Student: The surface this nanobody covers is a helical stretch of its target, with neighbouring strands and loops. The target is a YwpF-like family protein from Bacillaceae.

Target sequence: MKTFKLVALQFADKHDKPQPVTLLDGLIINKEDGENHWVLEALLDKEYEVMFQRLMMNKETFKVYATISKKSNDPATLSAVVTHITTIGNRISVLMDGLLTERRTNMSEIVLADLIEKGLSGPQLLTQFRLHLQDKKTTRPSAQ

Starting nanobody: EVQLVESGGGLVQAGGSLRLSCVASGITLEDSLLAWYRQPPGNERDWVATIWDDDTLYADSVKGRFTVSRDNAKNTLYLQMNSLEPEDTATYYCWDPFARIWGQGTLVTVSS

A model of the two together, with the target as the first chain:
Amino acid sequence: MKTFKLVALQFADKHDKPQPVTLLDGLIINKEDGENHWVLEALLDKEYEVMFQRLMMNKETFKVYATISKKSNDPATLSAVVTHITTIGNRISVLMDGLLTERRTNMSEIVLADLIEKGLSGPQLLTQFRLHLQDKKTTRPSAQ
Amino acid sequence: EVQLVESGGGLVQAGGSLRLSCVASGITLEDSLLAWYRQPPGNERDWVATIWDDDTLYADSVKGRFTVSRDNAKNTLYLQMNSLEPEDTATYYCWDPFARIWGQGTLVTVSS
Repeated sequence: MKTFKLVALQFADKHDKPQPVTLLDGLIINKEDGENHWVLEALLDKEYEVMFQRLMMNKETFKVYATISKKSNDPATLSAVVTHITTIGNRISVLMDGLLTERRTNMSEIVLADLIEKGLSGPQLLTQFRLHLQDKKTTRPSAQ
Repeated sequence: EVQLVESGGGLVQAGGSLRLSCVASGITLEDSLLAWYRQPPGNERDWVATIWDDDTLYADSVKGRFTVSRDNAKNTLYLQMNSLEPEDTATYYCWDPFARIWGQGTLVTVSS
């Protein structure tokens, strides 16, 4: 097994729209079983508990985009199921089994599709798309 | 441009009730994950309740006394607060964690 830092997580909702999850800490573990099985552990605020509890109770499979090791990396896409939830004060630890479906996800295409679906076009679309790209860059210290 | 606007706060005696409202604009609340938080004077914000679709979850300190609900036609989230205690004194906020949008808050003061 190989363990990596999970540095960002996005949840694909019912409409396949990426929703950023505020990740306080996280780990992702490659089981190295030759079948692309991974384990994810995410430390989250209590606000997410109702969502993950429902997913667990329904044994619902859902798509996640996991950014591994560095925030600048393209995320992997996994098909996940919640296996355990632990309450830790005002926070939760969510344990998930994941099947890796894409090693490098083109998030720019996903963001663009979401903006188009929201009805943006022309200069407004370009402006919002550029802002999303800048937000990715602004999570890094400026070189000066 | 997404906004959340809380209202319904005020001064109430212990044992009383209030209903808070959070009106949303620029988003549709029907399928959103939404939370109520409260910030007691001089303290950090504490989670109170969350609603996602029809599923709800409450902090232990408010279970059985508070009820979260929504009216999709009015795009409004509600927090019904019963059996209020002085410890419930706080500014109450609604919060959309996916959009990362807070409301401006509404003050609830519970006197003994």

How do they meet?

Tutor: The binder's CDR loops and nearby framework lie against the target's helical residues between K46 and L55, which mix charged and nonpolar side chains. Numbering is sequential along each chain, with no antibody scheme. Every structure and change in binding here is computed rather than measured.

Student: What does F98M do in the binder's CDR3?

Tutor: That mutant ranks far worse than the starting design, which remains the incumbent, the best so far. F98 rests against target Q19, Y48 and M51, whereas with methionine the binder cannot be placed reliably. A flexible chain probably cannot replace the broad ring.

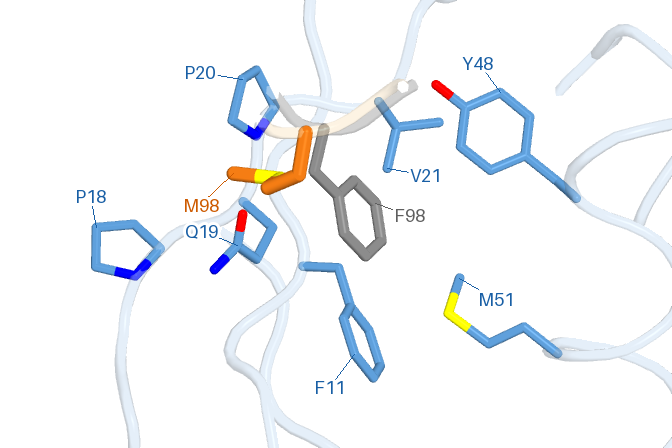
F98M near target Q19, Y48 and M51, with the old side chain gray, the new one orange and target residues blue. Only one of the repeated predictions is pictured each time, with dashes for its possible hydrogen bonds; the text goes by what most predictions agree on, which may be fewer bonds.

Student: What about T50I+L57V in CDR2?

Tutor: The pair is expected to hurt badly and is dropped. Binder T50 hydrogen-bonds to the backbone of target E47 and touches V50, while binder L57 lies against target E49 and V50. The mutant has no dependable pose. Isoleucine lacks the hydroxyl and valine has less reach, so either could be responsible.

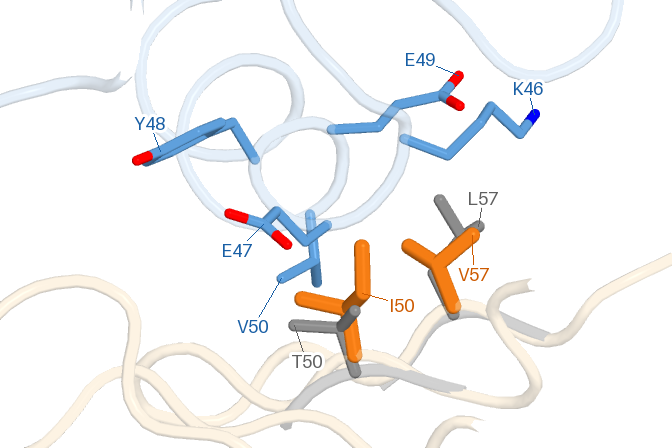
T50I+L57V beside target E47, E49 and V50.

Student: And T56I, in the same loop?

Tutor: It is far superior by the score and becomes the incumbent. Both threonine and isoleucine only graze target V50, and binder T50 gains packing against target E47. These small differences do not explain so large a gain.

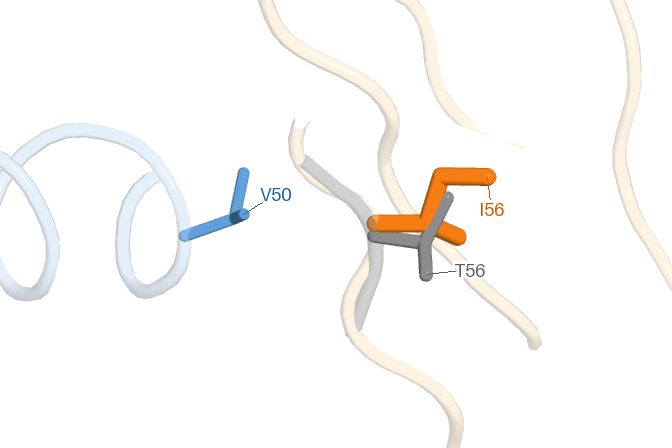
T56I next to target V50.

Student: With I56 in place, how does F98Q fare?

Tutor: It is a much poorer predicted binder. The incumbent's F98 contacts target Q19 and M51, but with glutamine no convincing complex emerges. As with methionine, the missing aromatic ring is a plausible cause.

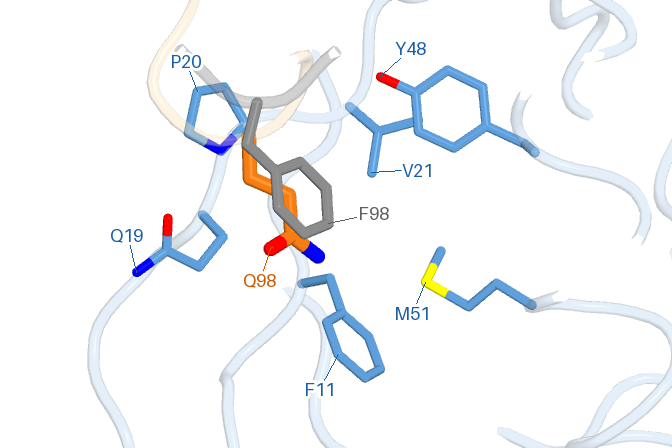
F98Q among target F11, Q19, P20, Y48 and M51.

Student: What happens with L57M+P97R+R100N?

Tutor: This mutant ranks better, and all three edits carry forward. Binder M57 keeps leucine's contacts with target E49 and V50 and reaches Q53. Binder R97 lies against target E47 and Y48 as proline does, adding a salt bridge to E47 and a hydrogen bond to T22. Binder R100's own bond to T22 disappears, and N100 has no lasting contact.

Elsewhere, binder D31 gains a hydrogen bond to target H15, while binder L33 and F98 pick up target E47 and P20, respectively. The new charge pair may contribute, but no single edit can be credited.

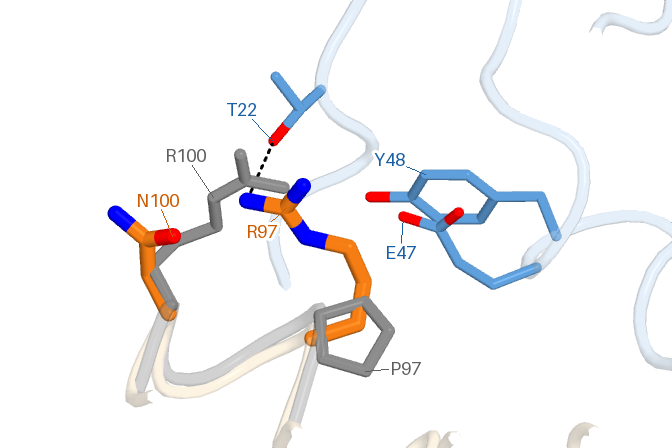
P97R+R100N with target T22, E47 and Y48.

Student: How about L33Y in CDR1?

Tutor: By the score it is far inferior. L33 sits against target E47 and Y48, and with tyrosine the binder's placement becomes uncertain. There may be too little room for a long, rigid ring.

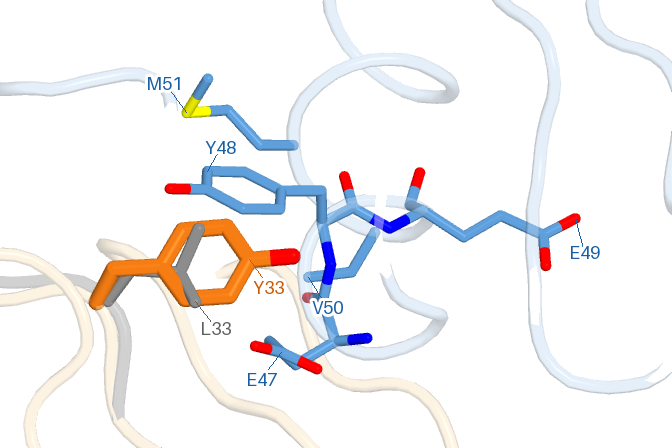
L33Y facing target E47, Y48 and M51.

Student: What does D54W do in CDR2?

Tutor: It ranks about the same, so the incumbent keeps D54. The aspartate only brushes the target's R54, whereas tryptophan lies against it. Aromatic rings often pair well with arginine, but this added contact brings no clear predicted benefit.

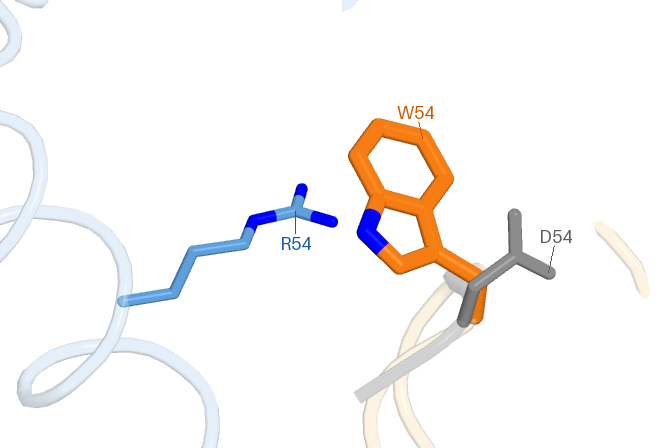
Binder edit D54W beside target R54.

Student: And W52Q?

Tutor: That edit is expected to hurt greatly. Binder W52 spans target F11, M51 and R54, and the glutamine mutant has no trustworthy pose. A smaller, polar side chain presumably cannot cover this largely nonpolar patch.

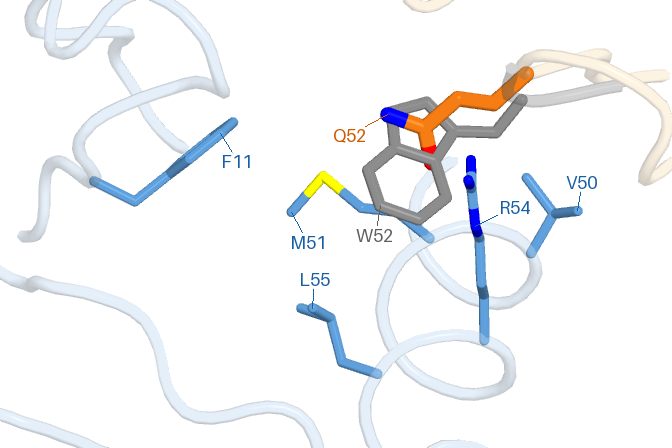
W52Q with target F11, M51, R54 and L55.

Student: What about W52F at that position?

Tutor: It ranks worse, though the drop is milder than with glutamine. Phenylalanine retains target M51 but loses F11 and R54. Binder M57 also loses target Q53, and binder F98 loses target P20. A smaller ring seems to do only part of tryptophan's job, so W52 stays.

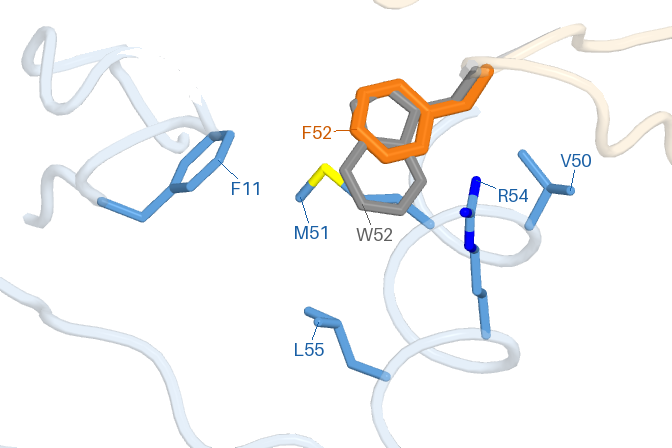
W52F with target F11, M51, R54 and L55.

Student: How does D31N+D55Q compare with the incumbent?

Tutor: It is a far poorer predicted binder. Binder N31 keeps the hydrogen bond to target H15 but lacks aspartate's salt bridge to K14. Binder Q55 still touches target R54, also without the salt bridge. Binder L33 loses target E47, and binder F98 loses target F11.

New links appear, a salt bridge from binder D54 to target R54 and a hydrogen bond from binder R97 to target Y48, but they do not make up the difference. Removing negative charge opposite basic residues is the likely cost, although the edits cannot be separated.

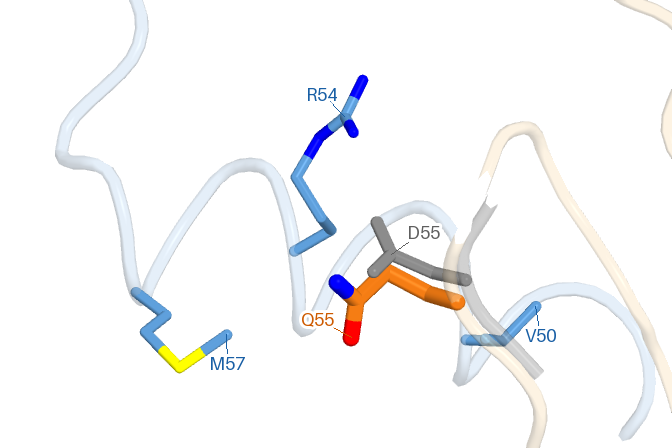
D55Q near the target's V50, R54 and M57.

Student: What comes of D53H+F98G?

Tutor: The mutant ranks much worse. In the incumbent, D53 forms a salt bridge with target R54, and F98 contacts target F11, Q19 and P20. With both replaced, no reliable arrangement is predicted. Given the other F98 mutants, losing the ring could be enough, so histidine's share is unknown.

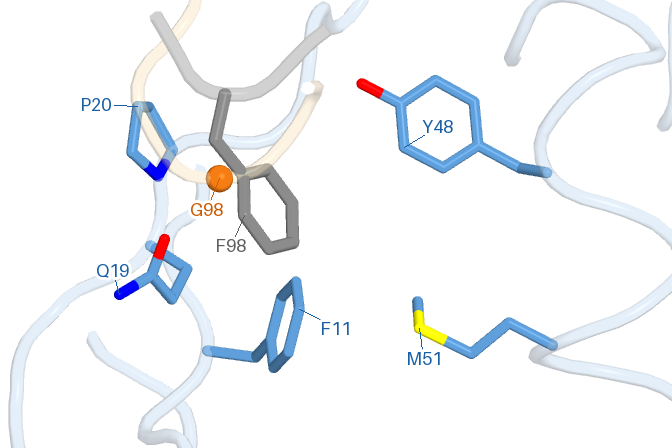
F98G near target F11, Q19 and P20.

Student: And D53S+D54G+D55N, across the run of aspartates?

Tutor: It is inferior by the score. Binder D53 and D55 both form salt bridges with target R54. In the mutant, S53 hardly reaches that arginine, N55 touches it without a charge, and G54 lacks even D54's faint contact. Binder F98 loses target F11 and P20, although binder D31 gains packing against target K14 and binder R97 a hydrogen bond to target Y48. This again suggests that target R54 favors acidic partners.

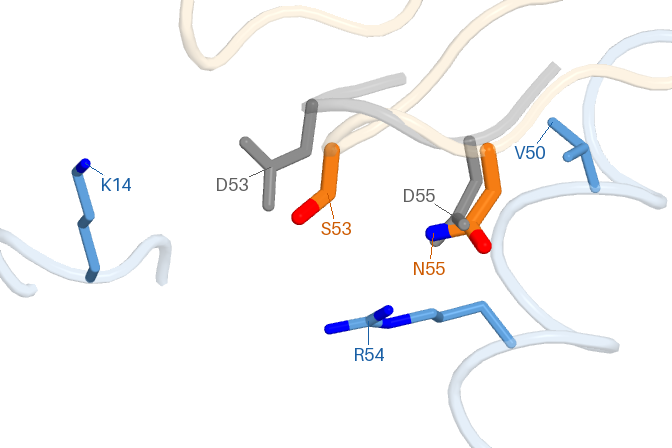
D53S+D55N with target K14, V50 and R54.

Student: Back in CDR3, what does R97Y do?

Tutor: It is expected to hurt, so R97 stays. Tyrosine lies against target Y48 and M51 and makes a backbone hydrogen bond with Y48, but gives up arginine's bond to T22 and its packing and salt bridge with E47. The binder's D31, L33 and M57 also lose target H15, E47 and Q53, respectively. Weaker engagement of E47 and T22 in the model may explain the drop.

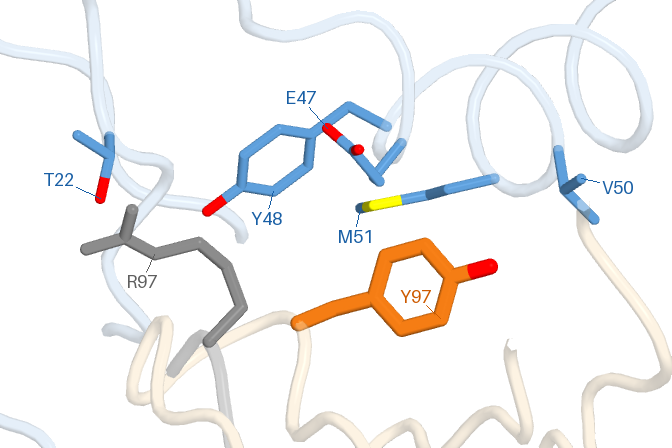
R97Y among target T22, E47, Y48 and M51.

Student: How about D53Q+M57V?

Tutor: That pair ranks far worse. Binder Q53 still contacts target R54, with a hydrogen bond replacing the salt bridge. Binder V57 keeps target V50 but loses the target's E49 and Q53. Binder D31 loses target H15, and binder L33 and W47 lose target E47. Against that, binder W52 gains target V50 and binder R97 bonds to target Y48. Lost charge and shorter reach are both plausible causes, and neither is isolated.

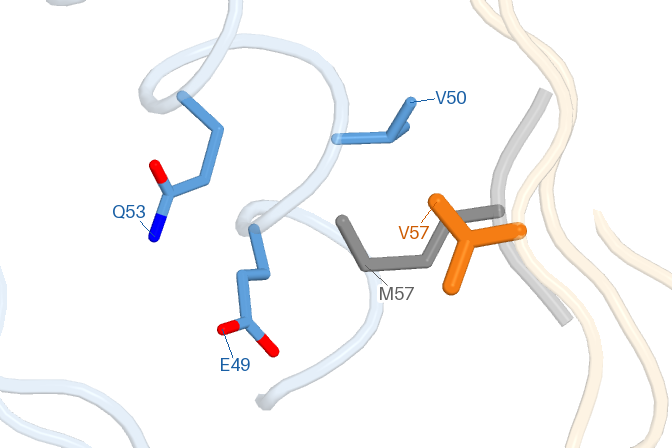
M57V beside target E49, V50 and Q53.

Student: What happens with R97I+N100K?

Tutor: It is a better predicted binder and becomes the incumbent. Binder I97 stays against target E47 and Y48, without arginine's salt bridge or its bond to T22. Where N100 has no stable contact, K100 lies along target P20 and hydrogen-bonds to T22 and Y48. Binder L33 loses target E47, and binder F98 loses target P20.

The two positions seem to divide the work, with 97 supplying nonpolar contact and 100 the hydrogen bonds. Neither edit earns the credit alone, but a salt bridge from 97 is evidently dispensable in this combination.

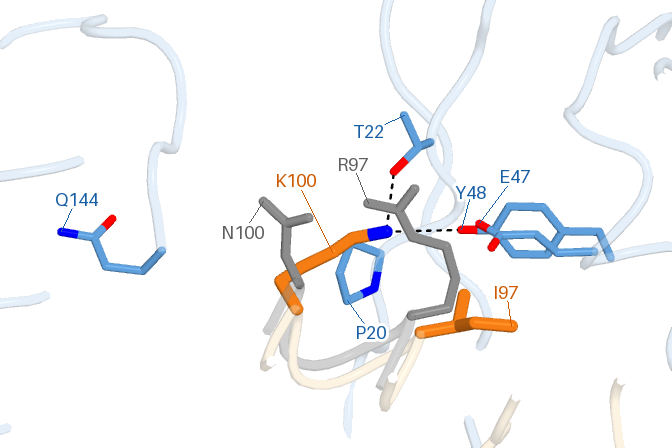
R97I+N100K with target P20, T22, E47 and Y48.

Student: On that incumbent, what does L33I do?

Tutor: It ranks worse and is not kept. Leucine touches target Y48 and M51, while isoleucine reaches only M51. Binder D31 loses its links to target K14 and H15, and binder Y37 its hydrogen bond to target E47. Binder D53 gains a salt bridge to target K14, and binder W47 and M57 pick up target V50 and R54, respectively. Branching nearer the backbone may shift how the whole binder sits.

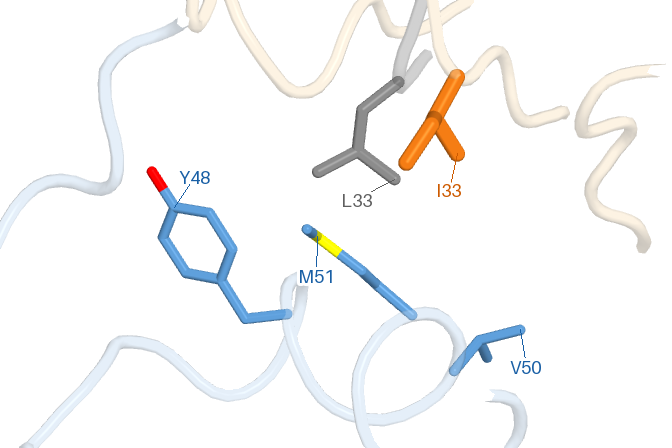
L33I facing target Y48, V50 and M51.

Student: And M57L, which restores the starting residue?

Tutor: It is roughly level by the score, so M57 stays. Both side chains rest against target E49 and V50. That suggests L57M matters little in the earlier triple mutant, though the background differs.

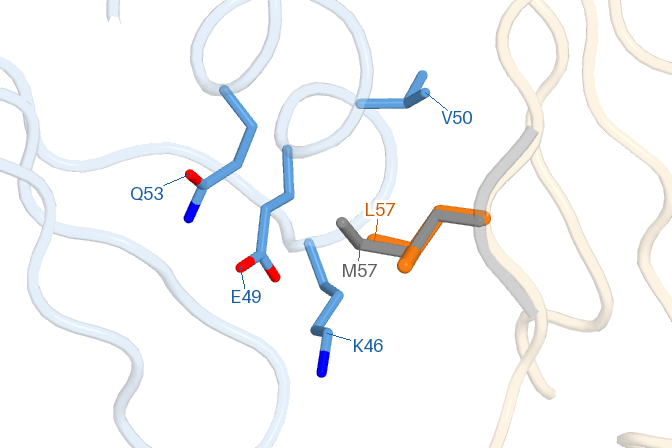
M57L near target K46, E49, V50 and Q53.

Student: Which design is best overall?

Tutor: The one carrying T56I+L57M+P97I+R100K relative to the start. It ranks far better than the starting design, and its interface is predicted with confidence, though whether it really binds is unknown.

Its sequence: EVQLVESGGGLVQAGGSLRLSCVASGITLEDSLLAWYRQPPGNERDWVATIWDDDIMYADSVKGRFTVSRDNAKNTLYLQMNSLEPEDTATYYCWDIFAKIWGQGTLVTVSS

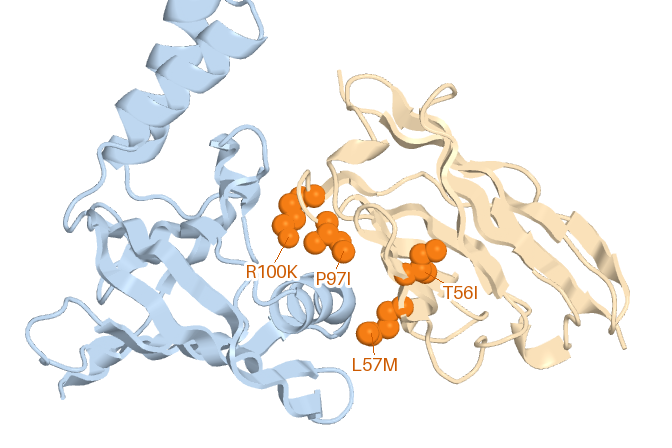
The whole final complex, with the target pale blue, the binder pale orange and the side chains that differ from the start as orange spheres.

Student: So what does this target want from a binder?

Tutor: The predictions favor a closely fitted nonpolar core around target Y48 and M51, made of leucine at binder position 33, tryptophan at 52 and phenylalanine at 98. Beside it they favor acidic side chains, with binder D53 and D55 facing target R54 and binder D31 facing target K14 and H15, although that evidence comes from combined edits. Binder Y37, T50 and W95 supply modelled hydrogen bonds to target E47, but none is varied alone.

The predictions also favor I97 together with K100, which covers target P20, T22, E47 and Y48, and isoleucine at binder position 56, for reasons the contacts leave unclear. Leucine and methionine serve about equally at 57. They disfavor removing or shrinking the core rings, reshaping L33, neutralizing the salt-bridging aspartates and placing tyrosine at 97. Valine at 57 is suspect too, though it appears only alongside other edits.